# Fitting an antibody to a cysteine-bearing loop

Small residues give a binder little to grip, and nearby charges restrict what can approach them. That was the problem posed by this site on a heavy-metal-associated domain-containing protein from Sporomusaceae. All structures and binding effects here were predicted by computation, never measured.

Target: MSQQTVFTFTIEGMACNGCRSKAEKALQTVPGVALASVDLASKQARVEGNVSLPLLRQRIEDLGFTTLVQ

Starting antibody Fv: VH: QVQLVQSGPEVKKPGTSMKISCKASGFTLTNYAIQWVRQARGQRLEWIGWILPKSGRTNYAQKFQERVTITRDMSTSTAYMELSSLRSEDTAVYYCAAAFEEFLAYAYWGQGTLVTVSS VL: DIQMTQSPSSLSASVGDRVTITCRASQSIEDSLNWYQQKPGRAPKLLIYAASKLQSGVPSRFSGSGSGTDFTLTISSLQPEDFATYYCQQNDSDTFTFGQGTKLEIK

A model of the two together, with the target as the first chain:
């Protein structure tokens, strides 16, 4: 059983309704991710898994969005 | 009262540029998305592009990519659309529309700006 | 780009009729579909967003349904003020597209 960590971060630049799903699917493909959700209204991504935050952020930024960590 | 007010009608020669303003009244642009749409007389609505005013990020329809620039001024809560190398087929009414980012529901529309391109 | 095809292009109907207008996407757009009403010389008015969500202030006789590629706008009992042109628009991808419109005329 690998150790699970929960990450939350903000995604800016989602200008289309399908942008939420696209970002969510991109996070779900990162090895080590157990769960990923993206909410358009709050702009929040929530990821559970054995993965690094920089990798998650890079995957989202490769789609053309910006990430912010609070 | 939330409303979008566009600049007045324009008559332009082919080969020139036009720039339309879209001023938000009753709200600031920060949490909104803006789209630009045009309609030639008797024709369908045609999407031009969008801007996210907070970041300035834009995207354009491929047809317009080489000729359109969408910008904004956050201090005046105004979006702009500039179309260059005008042709007669660019004669249309141009609209801006705003959606709250949370839902991307484009409920607020400007009154439209007629641009006439004639030689 | 995602192509949006509306049908019919025009129809005639009477006050009180049930009217159905369809919109088909060239690929799945999930629920990313908006419906607009437009009267001559006026800006479009948002009726429905996210395929089925009724915009504030829009009469409940308007409804939207569908997901994926096939979508329907229904007017349950047509009123005199409903004679207009109706457009669908997808906003699933970064490049939005409109259908060609459906003109609803008084019979």
């Amino acid at each position: 059983m690998s150790q699970q960590t929960v990450f939350t971060f903000t995604i800016e630049g989602m200008a289309c309704n399908g942008c939420r799903s696209k970002a969510e699917k991109a996070l779900q493909t990162v090895p080590g991710v157990a769960l990923a959700s993206v909410d358009l209204a709050s702009k929040q991504a929530r990821v559970e898994g054995n993965v690094s935050l920089p990798l998650l952020r890079q995957r989202i930024e490769d789609l053309g969005f910006t990430t912010l960590v609070q | 009262q939330v409303q979008l007010v566009q600049s007045g009608p324009e008559v332009k020669k082919p080969g020139t540029s036009m720039k339309i303003s879209c001023k938000a009244s009753g709200f600031t642009l920060t949490n909104y998305a803006i789209q630009w749409v045009r309609q030639a007389r008797g024709q369908r609505l045609e999407w031009i592009g969008w801007i996210l005013p907070k970041s300035g990020r834009t995207n354009y329809a491929q047809k317009f990519q080489e000729r359109v620039t969408i910008t904004r001024d956050m201090s005046t809560s105004t979006a702009y659309m500039e179309l260059s190398s005008l042709r007669s087929e660019d004669t249309a009414v141009y609209y801006c529309a705003a959606a709250f980012e949370e839902f991307l529901a484009y409920a607020y529309w400007g009154q439209g700006t007629l641009v006439t391109v004639s030689s | 780009d995602i192509q949006m095809t509306q049908s019919p292009s025009s129809l005639s109907a009477s006050v009180g009729d049930r009217v159905t207008i369809t919109c088909r996407a060239s690929q799945s757009i999930e629920d990313s579909l908006n419906w607009y009403q437009q009267k001559p010389g006026r800006a479009p008015k948002l009726l429905i967003y996210a395929a089925s969500k009724l915009q504030s202030g829009v009469p409940s006789r308007f409804s939207g349904s569908g997901s994926g590629t096939d979508f329907t706008l229904t007017i349950s009992s047509l009123q005199p003020e409903d004679f207009a042109t109706y457009y669908c628009q997808q906003n699933d991808s970064d490049t939005f597209t409109f259908g060609q419109g459906t003109k609803l005329e008084i019979k």

H: and L: mark the antibody's heavy and light chains, each numbered sequentially, and unprefixed residues belong to the target. The site centred on the loop from G13 to N17, which led into a helix bearing G18, C19, K22 and K25. Nearby lay strand residues E12 and K43, and loop residues L40, G64 and F65.

## Candidate 1: L:S32Y and L:D92F

Against the starting design, L:S32Y with L:D92F was predicted to bind far worse. L:S32 in CDR-L1 had hydrogen-bonded to N17, and L:D92 in CDR-L3 to G18, backbone to backbone. No reliable complex emerged, perhaps because the rings crowded this close approach.

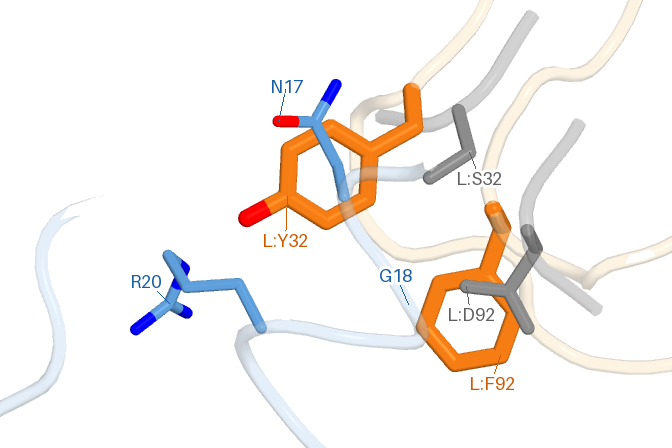
L:D92F and L:S32Y near N17, G18 and R20, with old side chains gray, new ones orange and target residues blue. These views use one predicted model apiece and draw its polar contacts as dashes; a bond that most other predictions lack is treated as absent in the text.

## Candidate 2: H:W50S and H:R57N

Under H:W50S and H:R57N, the modelled interface became much weaker. In CDR-H2, H:W50 had covered A15, while H:R57 lay against F65 and hydrogen-bonded to the G13 and G64 backbones. The shorter replacements may have lacked the reach, though their placement was uncertain.

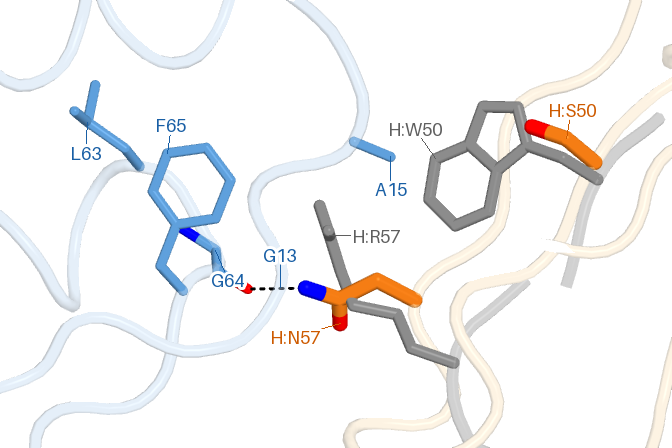
H:R57N and H:W50S near G13, A15, G64 and F65.

## Candidate 3: L:S93D and L:D94L

L:S93D with L:D94L enhanced predicted affinity and became the best design so far. L:D94 had only brushed C16, C19 and K22, whereas leucine nestled against C16, G64 and F65, a largely nonpolar patch that plausibly suited it. L:D93 remained peripheral, and H:R57 traded its G13 hydrogen bond for one to T66.

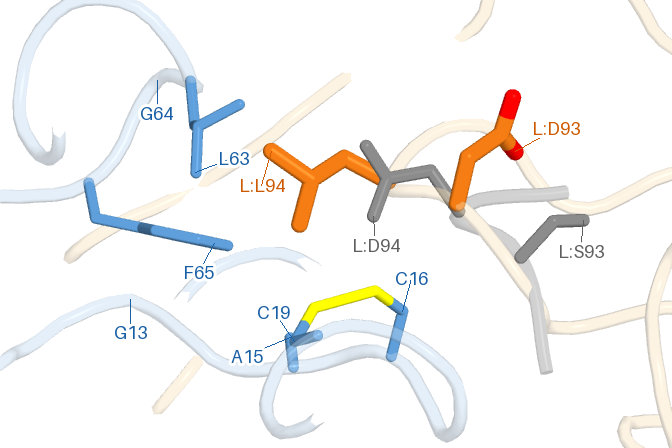
L:D94L and L:S93D near C16, G64 and F65.

## Candidate 4: H:L52S, L:S32T and L:D93S

With H:L52S, L:S32T and L:D93S, computed affinity went down. The antibody adopted a different pose. Position H:52 left G13 and A15 to graze E61, D62 and G64, L:T32 touched G18 instead of bonding to N17, and L:S93 lost steady contact.

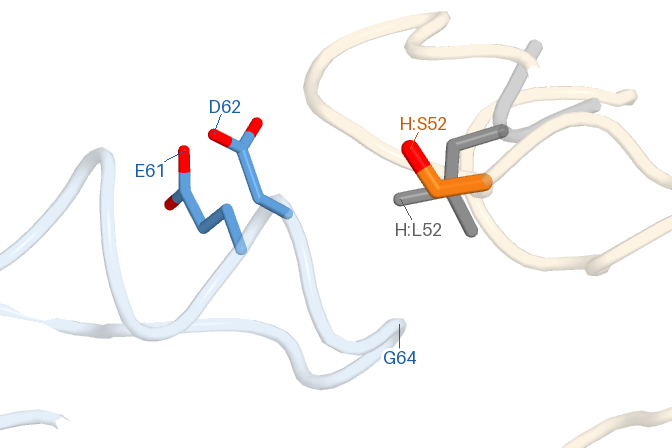
H:L52S near E61, D62 and G64, with the old binder overlaid on the new pose.

## Candidate 5: H:S55H and H:E101I

The predicted outcome of H:S55H with H:E101I was a large loss of binding. H:S55 had merely skimmed E12, but H:E101 in CDR-H3 had formed a salt bridge with K43, which isoleucine cannot do. The new arrangement remained unresolved.

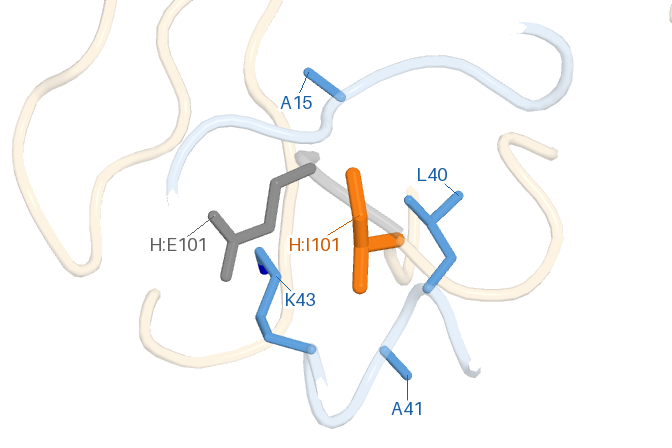
H:E101I near L40, A41 and K43.

## Candidate 6: L:D31W, L:D93K and L:F96Y

The expected effect of L:D31W, L:D93K and L:F96Y was severely detrimental, with no dependable pose. The mutations removed the aspartate bonded to N17, put a positive charge near K22 and added a hydroxyl to the ring against C16. Any could have contributed.

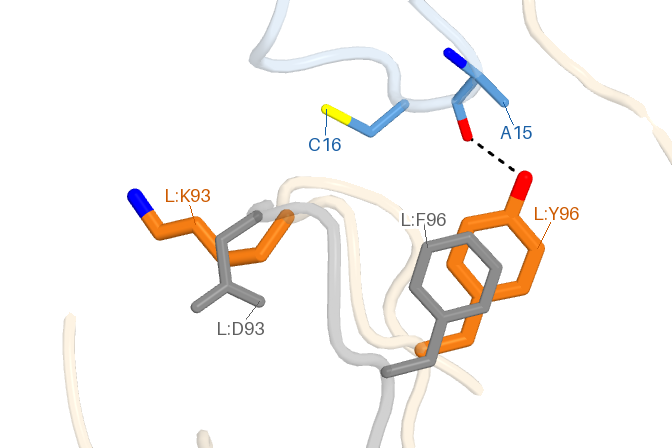
L:F96Y and L:D93K with A15 and C16.

## Candidate 7: H:R57I and L:F96H

Set against the best design so far, H:R57I with L:F96H was about equal in predicted binding and was not kept. Isoleucine exchanged arginine's contacts with G64, F65 and T66 for packing against E12 and G13. Histidine swapped C16 packing for a hydrogen bond to the A15 backbone, while L:L94 lost C16 and H:E102 lost A41. Gains and losses may have cancelled.

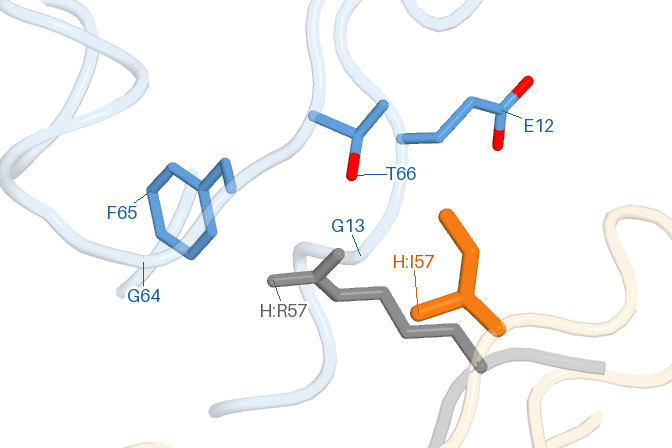
H:R57I near E12, G13, G64, F65 and T66.

## Candidate 8: H:K54R, H:L104D and L:L94I

H:K54R, H:L104D and L:L94I left the modelled interface far weaker and its geometry uncertain. Arginine preserved a like charge near K43, and isoleucine reshaped the side chain facing F65. Aspartate replaced a leucine against A15 and C16, where burying a charge would probably be costly.

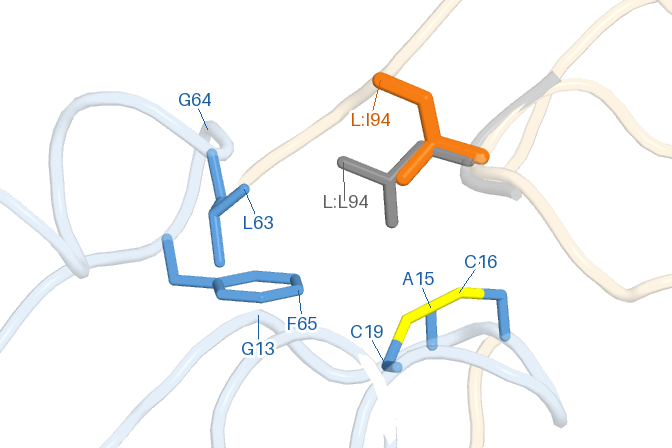
L:L94I near C16, G64 and F65, overlaid on the earlier pose.

## Candidate 9: H:R57I and H:L104F

H:R57I with H:L104F raised predicted affinity, and both were carried forward. Isoleucine again settled against E12 and G13. Phenylalanine kept leucine's contacts with A15 and C16 and also reached N17 and L40, although L:L94 lost C16. The broad ring may have covered this loop more fully, but its contribution was not isolated.

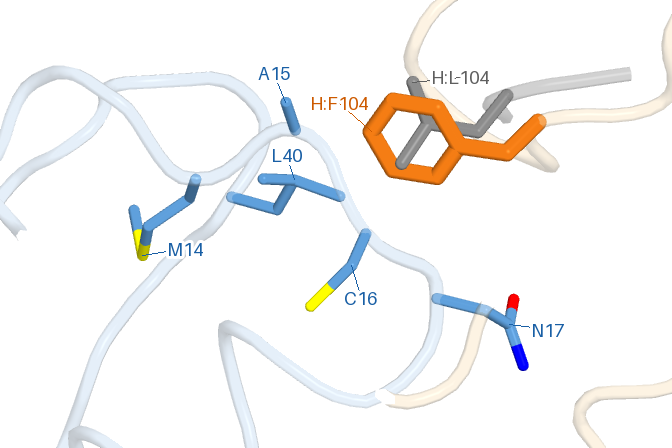
H:L104F near A15, C16, N17 and L40.

## Candidate 10: H:S55M, H:F100T and L:T95V

With H:S55M, H:F100T and L:T95V, computed affinity went up, making this the best design so far. Methionine lay against E12, which serine had only skimmed, possibly using the nonpolar stem of that glutamate. Positions H:100 and L:95 made no lasting target contact before or after, so contacts cannot explain any part they played. H:F104 lost N17.

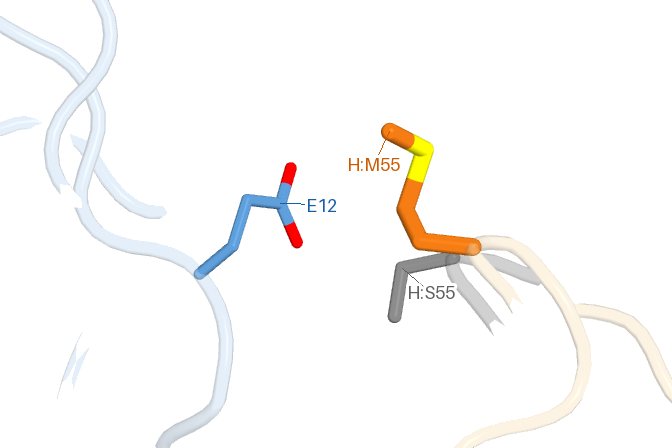
H:S55M beside E12.

## Candidate 11: H:L52H, L:D31A and L:F96W

H:L52H, L:D31A and L:F96W brought a steep predicted loss of binding, with no trustworthy complex. A polar ring replaced the leucine over G13 and A15, alanine removed a hydrogen-bond partner for N17, and tryptophan added bulk at the position facing C16.

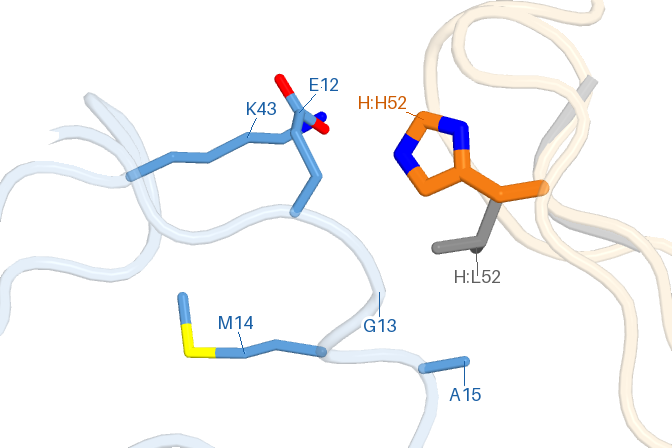
H:L52H near G13 and A15, overlaid on the earlier pose.

## Candidate 12: L:S32K and L:D93L

The expected effect of L:S32K with L:D93L was strongly harmful, and the antibody could not be placed reliably. L:D93 had only grazed C16, but L:S32 had fitted against N17 and bonded to it, a role that long, charged lysine might struggle to fill.

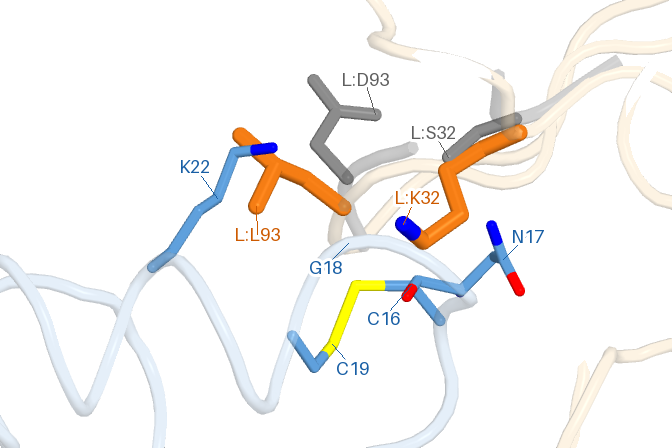
L:D93L and L:S32K near C16, N17 and K22, overlaid on the earlier pose.

## Candidate 13: L:N91H and L:L94Y

Compared with the best design so far, L:N91H with L:L94Y was predicted to bind far worse. L:N91 had bonded to N17 through both backbones, and L:L94 had rested against G64 and F65. Larger rings might have displaced CDR-L3, but no clear pose was available to confirm this.

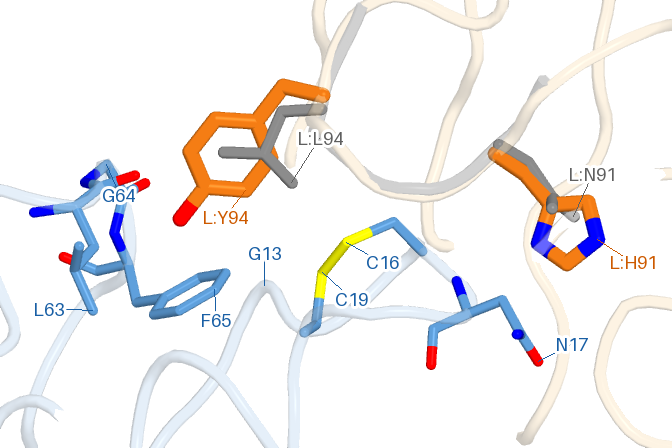
L:L94Y and L:N91H near N17, G64 and F65, overlaid on the earlier pose.

## Candidate 14: H:F104V, L:S32D and L:L94D

Under H:F104V, L:S32D and L:L94D, the modelled interface weakened sharply. Valine left A15 and C16 and only brushed L40, while L:D94 left G64 and F65 to graze the cysteines. The pose shifted, breaking the hydrogen bonds from L:31 and L:32 to N17 and the salt bridges from H:E101 to K43 and L:E30 to K25.

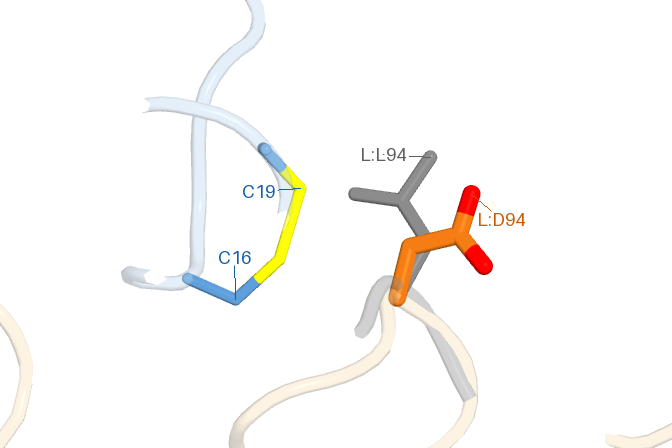
L:L94D near C16 and C19, with the old binder overlaid on the new pose.

## Candidate 15: H:L52I and L:D92Y

H:L52I with L:D92Y reduced predicted affinity. Isoleucine kept A15 but lost G13. Tyrosine preserved the G18 backbone bond and leaned on G18 and K22, giving up the salt bridge and hydrogen bond that L:D92 had by then formed with K22. L:D93 took over the bridge, but this and other gains apparently fell short, as L:D31 also lost N17 and L:L94 lost G64.

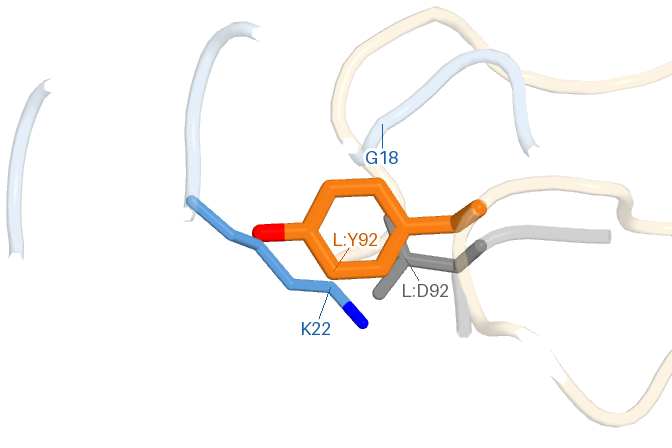
L:D92Y beside G18 and K22.

## Candidate 16: H:I57R and L:N91T

With H:I57R and L:N91T, computed affinity dropped sharply. Arginine left E12 and G13 and recovered G64, F65 and T66. L:T91 and H:F103 gained hydrogen bonds to N17, but L:D31 and L:S32 lost theirs, and L:L94 traded G64 for C16. N17 may have been better served by its original partners.

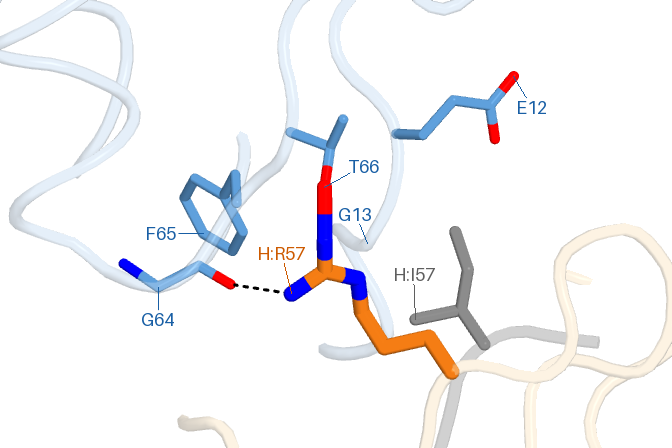
H:I57R near E12, G13, G64, F65 and T66.

## Candidate 17: H:E102Y and L:L94F

The predicted outcome of H:E102Y with L:L94F was a major loss of binding. Yet tyrosine met A41 where glutamate had only brushed L40, and phenylalanine added L63 to leucine's G64 and F65. H:K54 came close to the similarly charged K43, but the contacts do not readily explain so large a drop.

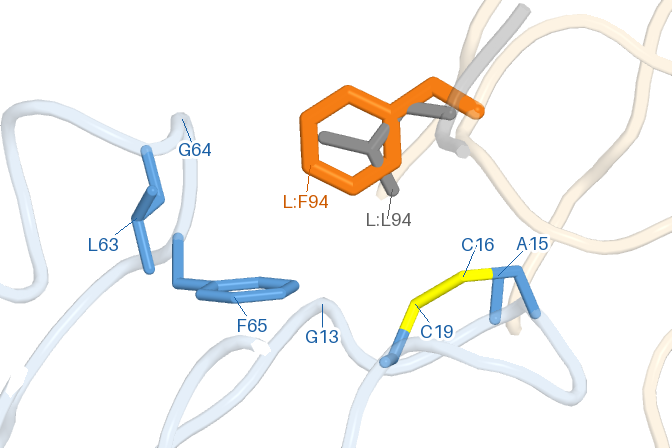
L:L94F near L63, G64 and F65.

## Candidate 18: H:L52E and H:F104L

The expected effect of H:L52E with H:F104L was highly unfavorable. Glutamate kept G13, lost A15 and sat near E12, suggesting repulsion. Leucine touched C16, N17 and L40 but also gave up A15. H:K54 gained a salt bridge to E12 and H:A33 reached A15, while H:I57 lost E12 and L:L94 lost G64.

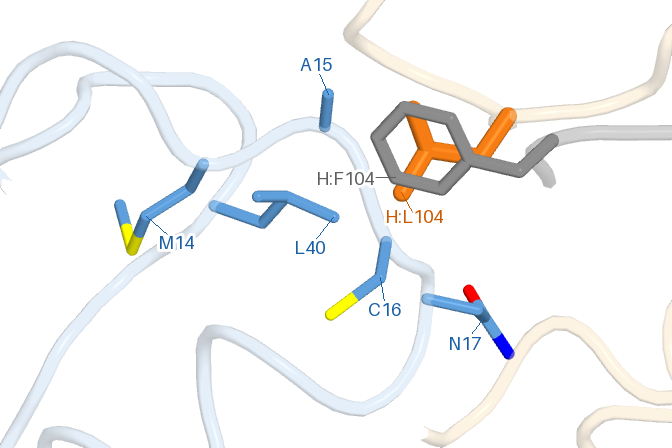
H:F104L near A15, C16, N17 and L40.

## The final design

Candidate 10 was the best overall, with a confidently modelled interface and far better predicted binding than the start. It carried H:S55M, H:R57I, H:F100T, H:L104F, L:S93D, L:D94L and L:T95V.

Final sequence: VH: QVQLVQSGPEVKKPGTSMKISCKASGFTLTNYAIQWVRQARGQRLEWIGWILPKMGITNYAQKFQERVTITRDMSTSTAYMELSSLRSEDTAVYYCAAATEEFFAYAYWGQGTLVTVSS VL: DIQMTQSPSSLSASVGDRVTITCRASQSIEDSLNWYQQKPGRAPKLLIYAASKLQSGVPSRFSGSGSGTDFTLTISSLQPEDFATYYCQQNDDLVFTFGQGTKLEIK

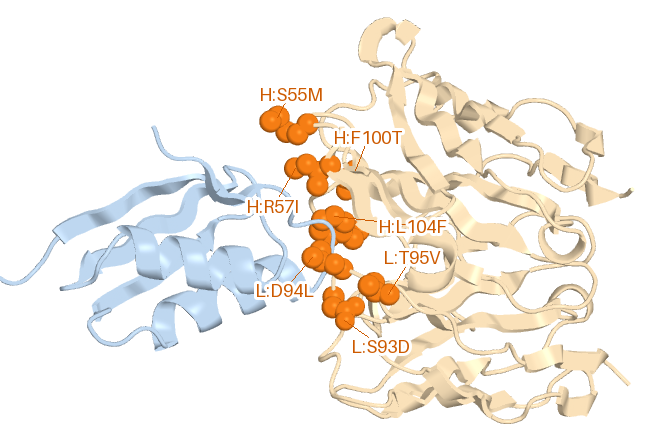
The final complex, with the target pale blue, the binder pale orange and side chains that differ from the start as orange spheres.

## What this target wants

Because mutations always came in groups, preferences at single positions remain inferences. The predictions favored nonpolar cover over the target's loop: H:W50, H:L52 and H:F104 around A15, L:F96 against C16, and H:M55 and H:I57 along E12. Against G64 and F65 they favored leucine at L:94, where candidates with isoleucine, aspartate or an aromatic ring all fared worse.

Around N17 and G18, they favored compact polar residues, with hydrogen bonds from L:D31 and L:S32 and backbone pairing from L:N91 and L:D92. The surrounding lysines were matched by acids: H:E101 for K43, L:E30 for K25 and L:D92 for K22.

The predictions argued against bulky replacements around N17, acids at H:52 or H:104, and giving up those salt bridges. Extra contacts alone did not ensure better predicted binding, and every candidate that disturbed the hydrogen bonds from CDR-L1 to N17 fell behind.